Student: The target is a DUF6415 family natural product biosynthesis protein from Streptomyces.

Target sequence: MAAALVTAEQQCPSLDIGSLRSAARRLLADEAELPSEGELETLTLQMRGHLMLAIPVVEALADRFPEDDVPSACAHAAAMEARIRLGLEPRRGLPAQVAHAQRLARSVNALCDHYENLSGGQPVVLDPERAALLDLWNHCIHCETCTTRDGEGVNANLPCAAAERLYGVYRRAAGVSGVRP

Starting minibinder sequence: RERLAYILRALGAGLPISYPSEEERRNIEEIARLQEELFEKMRGLSFEEAQAESRRLVDTSLRILYR

Here is the predicted structure of the unmutated complex.
């Protein structure tokens, strides 16, 4: 058996992206007419079914990447948002029901996009310069030192060794990848 | 905080974000403009300036999301 040319990945779940996007367009296109109550119920069930198929596929695909891979982390987040939406019940009334169906459809499109990004050949590799800044900003969101406020409620701008280290990563990437003016 | 972290990473990477409403879409687009402006500005900043601007981006973006 030519196992080196055939991997377990050939048996991994896949999505029919064209079919899923076409179904979502029915709800999201600018020219889409408002569905009747009966058609809306059908479309909502259809979107729910699409999400139930897409969520585990995207999660499994994202699991193949390192935990610090930004595209896969975003795919995991989109799948989690879709799971939450599946568990929500919309309020009564046609406008609320349409909005709910449209939110489900947006999740379908987002999962399709993430699927293509993660499976479309090689992983999309961020410019190291941009990746380093995203890491710095993620740190600034979570760090107690970076979020400390002074007595006036303004960021105290305290020195942070971790932020400085991440800035150093950015500076090295910027020097390697491009020319500074 | 977790939602902002996701939003900034997805926007910076050019990855899709699903929106719950048109209001949130407008908010996220505003955050995207602020983020792209800082990407361009960063090359001219010292560490102290970069740290301060980074923290300002976070604070401003949180205000936009939760106003």
């Amino acid at each position: 058996m030519a196992a080196a040319l055939v991997t377990a990945e050939q048996q991994c779940p896949s999505l029919d992206i064209g079919s899923l996007r076409s179904a979502a367009r029915r709800l999201l296109a600018d020219e889409a007419e408002l569905p009747s109550e009966g058609e809306l119920e059908t479309l909502t069930l259809q979107m729910r079914g699409h999400l139930m198929l897409a969520i585990p596929v995207v999660e499994a695909l994202a699991d193949r990447f390192p935990e610090d891979d930004v595209p896969s982390a975003c795919a995991h987040a989109a799948a989690m948002e879709a799971r939450i939406r599946l568990g929500l019940e919309p309020r009564r009334g046609l406008p609320a029901q349409v909005a709910h169906a449209q939110r489900l459809a947006r999740s379908v499109n987002a999962l399709c996009d993430h699927y293509e990004n993660l499976s479309g050949g090689q992983p999309v590799v961020l410019d190291p310069e941009r990746a380093a800044l995203l890491d710095l900003w993620n740190h600034c969101i979570h760090c107690e030192t970076c979020t400390t406020r002074d007595g006036e409620g303004v960021n105290a701008n305290l020195p942070c060794a971790a932020a400085e280290r991440l800035y150093g990563v950015y500076r090295r990437a910027a020097g390697v990848s491009g020319v500074r003016p | 905080r977790e939602r902002l972290a996701y939003i900034l990473r997805a926007l910076g990477a050019g990855l899709p974000i699903s929106y719950p409403s048109e209001e949130e879409r407008r908010n996220i687009e505003e955050i995207a403009r602020l983020q792209e402006e800082l990407f361009e500005k960063m090359r001219g900043l010292s560490f102290e300036e970069a740290q301060a601007e980074s923290r300002r981006l976070v604070d401003t973006s949180l205000r936009i999301l939760y106003r």

All structures and binding effects discussed here are computed, not measured.

The first trial puts phenylalanine in place of the binder's Ala50, which rests against target Tyr167 from helix 3. My colleague expects weaker binding than in the starting design. Do the predictions agree?

Tutor: No, predicted binding is comparable. The ring reaches target Leu133, Leu136 and Tyr170 as well as Tyr167, so there seems to be room for it, but no benefit. The starting design remains the current lead.

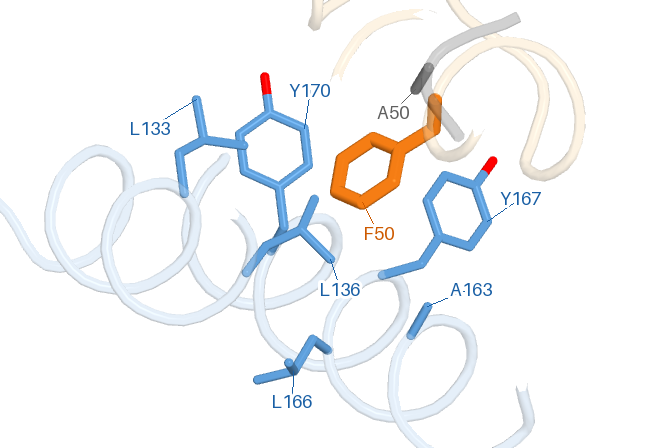
Phenylalanine in place of Ala50, with the old side chain gray, the new one orange and target residues, including Leu133, Leu136, Tyr167 and Tyr170, blue. The close-ups each come from a single predicted structure, whose polar contacts are dashed; the description keeps to bonds found in a majority of the models.

Student: Next, helix 3 takes lysine in place of Ala52, which grazes target Asn157, and phenylalanine in place of Leu57, which lies against target Trp137. Can the pair be regarded as beneficial?

Tutor: No, it is predicted to be inconsequential, and is not kept. Lys52 makes fuller contact with target Asn157, while Phe57 meets the same tryptophan, probably exchanging one adequate hydrophobic contact for another.

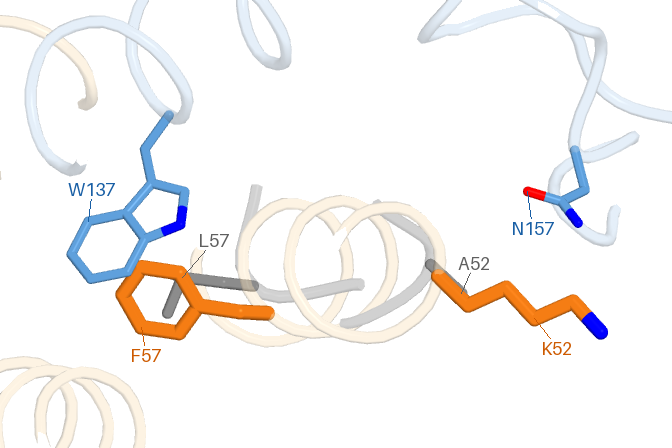
Lysine in place of Ala52 and phenylalanine in place of Leu57, with target Asn157 and Trp137.

Student: The binder's loop residue Tyr19 brushes target Arg85 and Arg106, and its Ser54 hydrogen-bonds to target Trp137 from helix 3. Gain, loss or no change from glutamine in place of Tyr19 and phenylalanine in place of Ser54?

Tutor: A predicted loss. Gln19 hardly reaches the target, and Phe54 trades the hydrogen bond for contact with target Leu136, Trp137 and Cys140. Losing that bond or the tyrosine ring could be responsible; this trial cannot separate them.

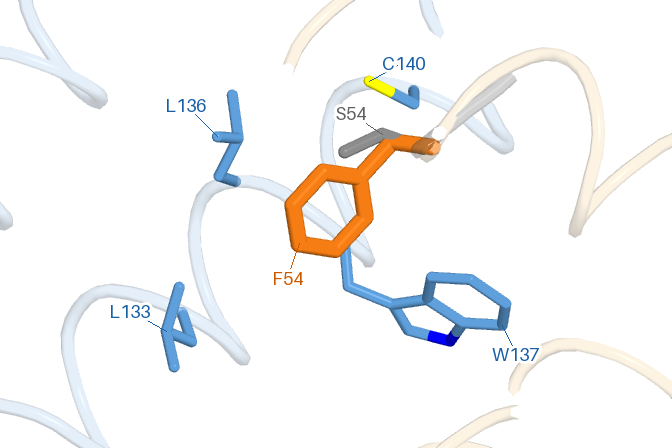
Phenylalanine in place of Ser54, among target Leu133, Leu136, Trp137 and Cys140.

Student: Binder Arg43, in helix 2, forms a salt bridge with target Glu129 and a backbone hydrogen bond to target Tyr170. What's the verdict on lysine in place of Arg43?

Tutor: Neutral. Modelled binding is unchanged, so the current lead stands. Lysine keeps the positive charge but only skims both partners, suggesting that arginine's particular contacts are dispensable.

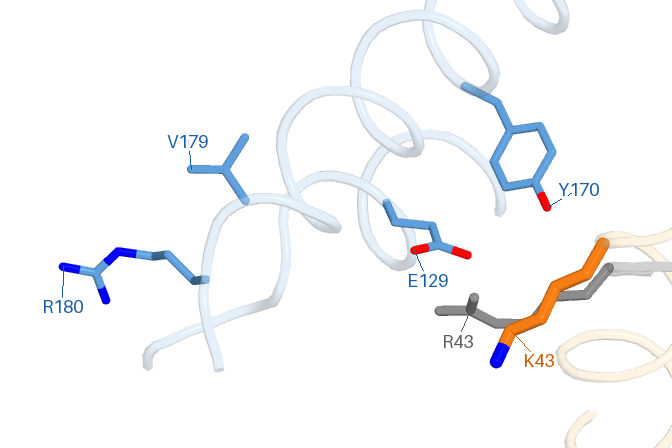
Lysine in place of Arg43, near target Glu129 and Tyr170.

Student: Now the binder's first loop takes aspartate in place of Ser18 and glutamate in place of Pro20. The serine hydrogen-bonds to target Glu81 and Arg85; the proline grazes target Arg85, Arg103 and Arg106. How does this stack up against the current lead?

Tutor: Ahead of it in predicted binding, so both mutations carry forward. Asp18 forms a salt bridge with target Arg85 and contacts Arg106 and Ala110. Glu20 bridges to target Arg85 and Arg103, and binder Tyr6 gains a hydrogen bond to target His114. The acids plausibly complement this arginine cluster, despite Asp18 lying near the target's negative Glu81, though neither can be credited alone.

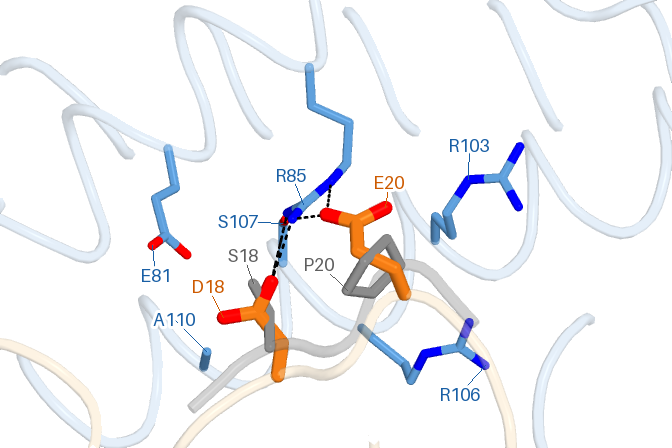
Aspartate in place of Ser18 and glutamate in place of Pro20, with target Glu81, Arg85, Arg103 and Arg106.

Student: In helix 1, the backbone of binder Gly12 hydrogen-bonds to target Arg130. Is it true, as my colleague thinks, that isoleucine in place of Gly12 is predicted to bind more poorly?

Tutor: Yes, the prediction sides with your colleague. Isoleucine reaches target Leu126, Leu134 and Trp137, but the hydrogen bond disappears and binder Ala13 loses touch with Leu126. Glycine's small size may allow a close fit that a branched side chain disturbs.

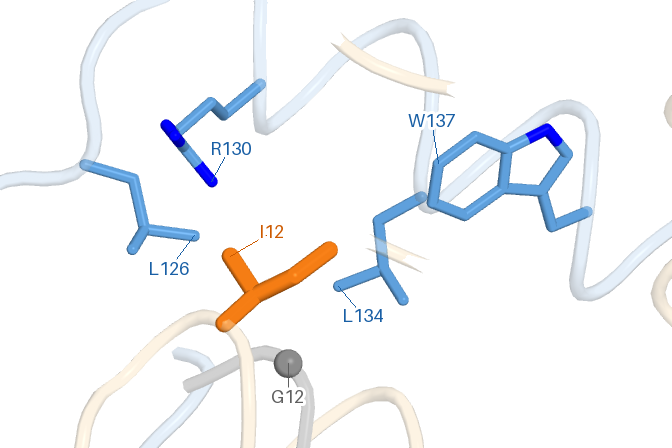
Isoleucine in place of Gly12, beside target Leu126, Arg130, Leu134 and Trp137.

Student: Binder Val58, in helix 3, sits against target Cys140 and Ile141. Does isoleucine in place of Val58 count as beneficial?

Tutor: No, its computed effect is negligible, and valine stays. Isoleucine holds on to target Ile141 but not Cys140, so either branched hydrophobic residue appears to serve.

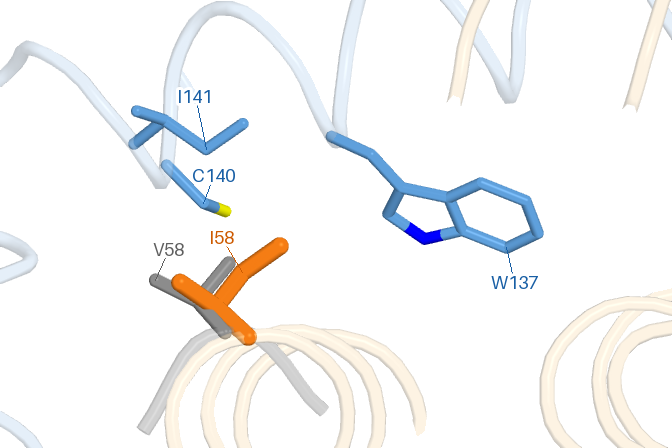
Isoleucine in place of Val58, with target Trp137, Cys140 and Ile141.

Student: Binder Arg3, in helix 1, lies against target Glu81 and forms a salt bridge with it. Gain, loss or no change from leucine in place of Arg3?

Tutor: A loss in predicted binding. Leucine finds no lasting partner, and binder Tyr6 loses contact with target Ala78 and Glu81. The charge pair probably helps hold this end of the helix down.

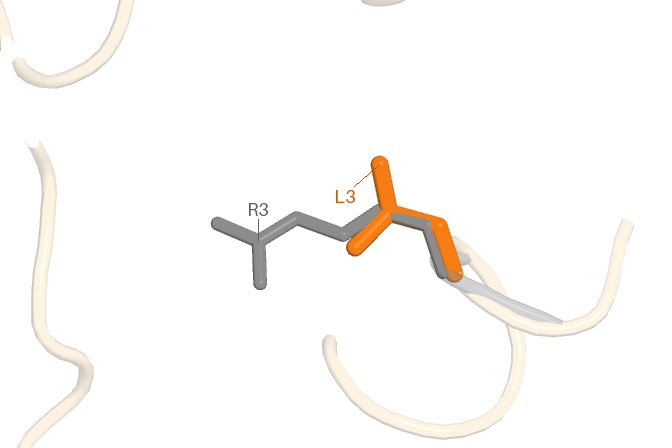
Leucine in place of Arg3, with the old binder overlaid on the new pose and no target residue close enough to draw.

Student: Its neighbour Leu4 touches target Ile141. What's the verdict on phenylalanine in place of Leu4?

Tutor: Neutral by prediction, so leucine stays. The ring meets the same isoleucine and no further partner, which may be why the extra bulk adds nothing.

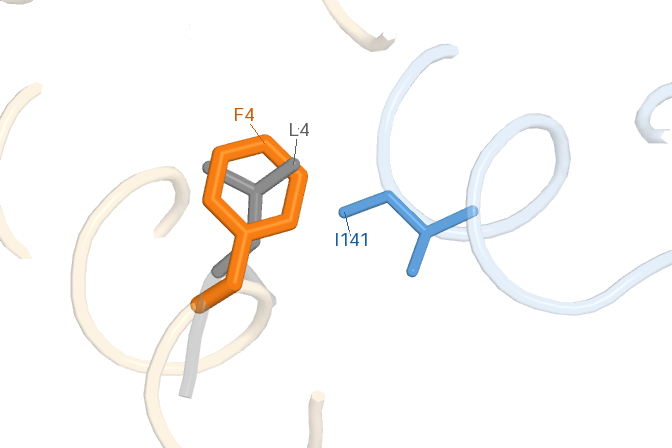
Phenylalanine in place of Leu4, beside target Ile141.

Student: The binder's loop residue Glu20 has salt bridges to target Arg85 and Arg103. How does aspartate in place of Glu20 compare with the current lead?

Tutor: It comes out ahead in modelled binding and becomes the current lead. Asp20 keeps the bridge to target Arg85 and still touches Arg103, though without that second bridge. A shorter acid may have less flexibility to lose on binding, but the contacts themselves do not explain the gain.

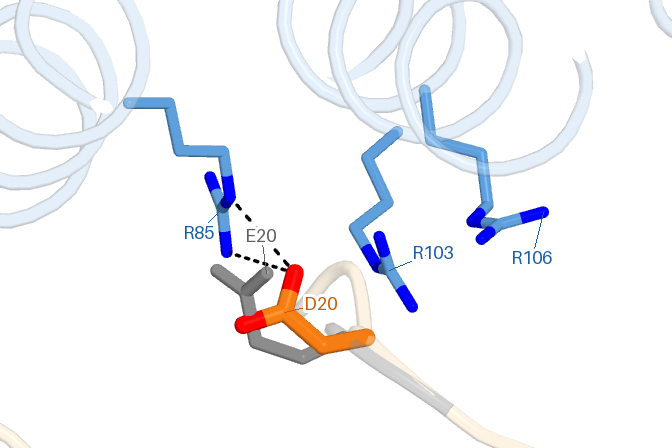
Aspartate in place of Glu20, with target Arg85, Arg103 and Arg106.

Student: Next come isoleucine in place of Leu4, which touches target Ile141, and lysine in place of Tyr19, which now rests on target Arg106 and makes a backbone hydrogen bond to it. My colleague expects poorer binding. What is your opinion?

Tutor: Your colleague matches the prediction: binding is far weaker. Ile4 still touches target Ile141, whereas Lys19 has no stable contact. Replacing a ring with a positive charge beside the target's arginines is the likelier cause, although neither mutation is tested alone.

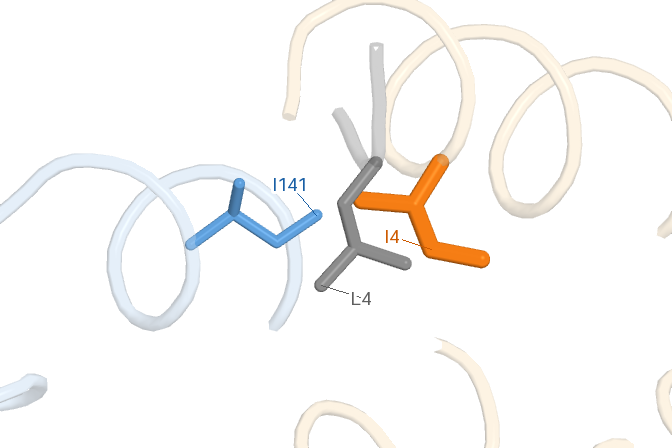
Isoleucine in place of Leu4, beside target Ile141.

Student: Binder Asp18 pairs with target Arg85, touches Arg106 and Ala110, and hydrogen-bonds to Ser107. In the second loop, binder Leu45 makes a backbone hydrogen bond to target Tyr167. Can glutamate in place of Asp18 with tyrosine in place of Leu45 be regarded as beneficial?

Tutor: Yes, the pair is predicted to be beneficial, and both join the current lead. Glu18 keeps those contacts except the bond to target Ser107, Tyr45 keeps the backbone bond, and binder Met42 now reaches target Trp137. A subtle change of fit may help, but the contacts single out neither mutation.

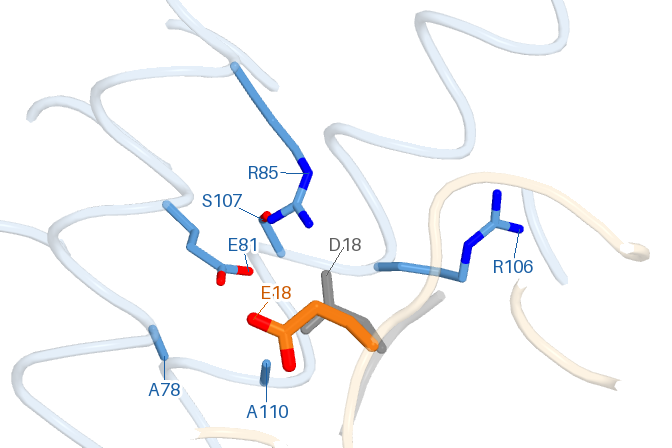
Glutamate in place of Asp18, with target Glu81, Arg85, Arg106, Ser107 and Ala110.

Student: Then we have aspartate in place of Glu18, the partner of target Arg85, and serine in place of Phe47, which covers target Ala163, Glu164 and Tyr167 from helix 3. Gain, loss or no change?

Tutor: A large predicted loss. Asp18 keeps the glutamate's partners, but Ser47 touches only target Tyr167. Since earlier leads carry Asp18, suspicion falls mainly on losing the phenylalanine, whose broad nonpolar face serine cannot replace. The aspartate may still contribute.

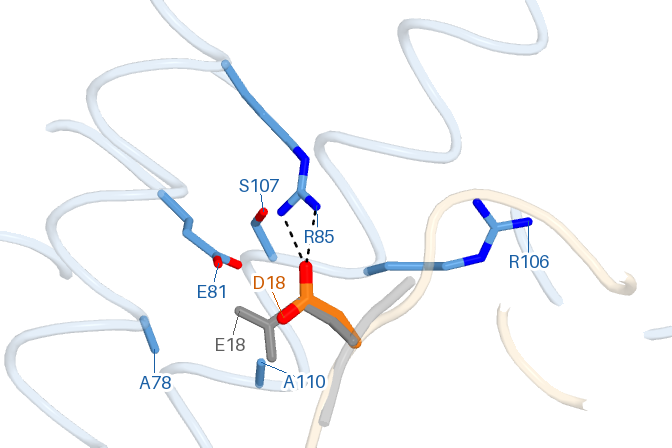
Aspartate in place of Glu18, with target Glu81, Arg85, Arg106 and Ala110.

Student: Binder Ala5, in helix 1, only just reaches target Asn138, Ile141 and His142. What's the verdict on phenylalanine in place of Ala5?

Tutor: Unfavourable, with weaker computed binding. The ring presses against all three, but hydrogen bonds from binder Glu2 to target His142 and from binder Arg55 to target Asn157 vanish. Its bulk may shift the binder enough to disrupt polar contacts.

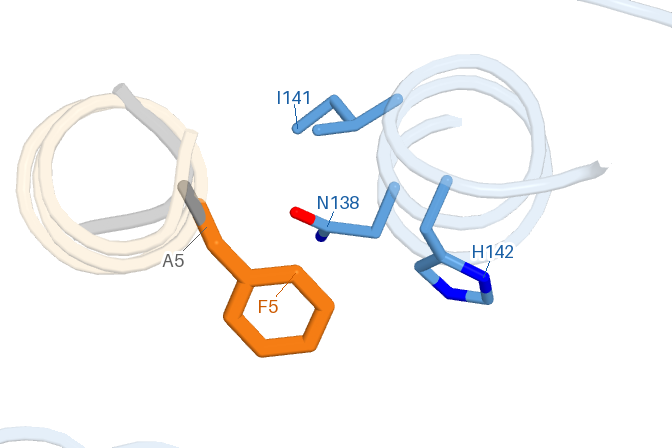
Phenylalanine in place of Ala5, with target Asn138, Ile141 and His142.

Student: Binder Tyr6, in helix 1, lies across target Cys74, Ala77, Ala78 and Glu81 and hydrogen-bonds to His114. Binder Val58 touches target Cys140 and Ile141. How does isoleucine in place of both Tyr6 and Val58 stack up against the current lead?

Tutor: Far behind it in predicted binding. Ile6 retains only target Ala77, and Ile58 only target Ile141. The Val58 mutation alone is neutral in an earlier lead, so the damage probably comes from losing tyrosine's ring and hydroxyl.

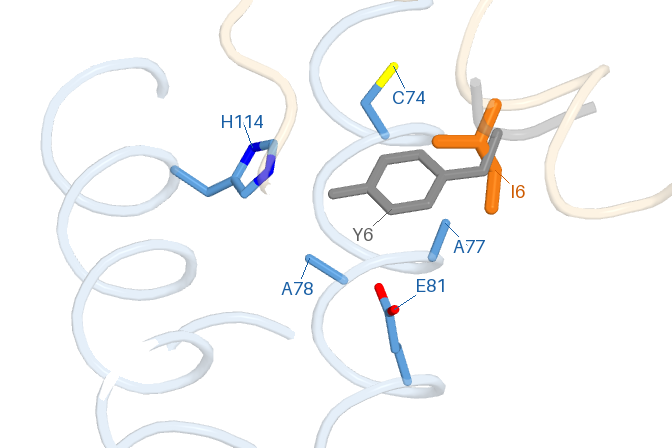
Isoleucine in place of Tyr6, with target Cys74, Ala77, Ala78, Glu81 and His114.

Student: Which design is best overall?

Tutor: The one with glutamate in place of Ser18, aspartate in place of Pro20 and tyrosine in place of Leu45. It is predicted to bind far better than the starting design, with a confidently modelled interface.

Final sequence: RERLAYILRALGAGLPIEYDSEEERRNIEEIARLQEELFEKMRGYSFEEAQAESRRLVDTSLRILYR

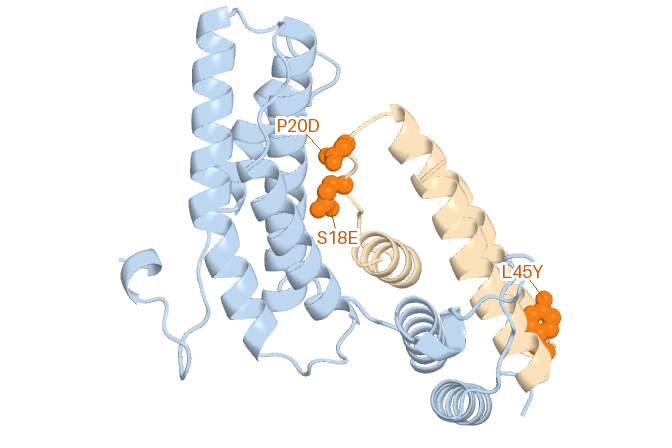
The final complex, with the target pale blue, the binder pale orange and side chains that differ from the start as orange spheres.

Student: What does this target want from a binder?

Tutor: The predictions favour acids at binder positions 18 and 20, facing target Arg85, Arg103 and Arg106. The best combination is Glu18 and Asp20, accompanied by Tyr45. They also favour a positive Arg3 opposite target Glu81 and, judging from paired mutations, aromatic rings at binder positions 6, 19 and 47. Binder Phe39 and Met42 cover the hydrophobic patch around target Leu133 and Trp137, though no trial tests them.

Binder positions 4, 43, 57 and 58 tolerate a chemically similar replacement without predicted gain. The predictions argue against bulk at positions 5 and 12 and, less certainly, against a large ring at 54 or a positive charge at 19. Hydrophobic contact gained at the expense of existing hydrogen bonds is often a poor trade here.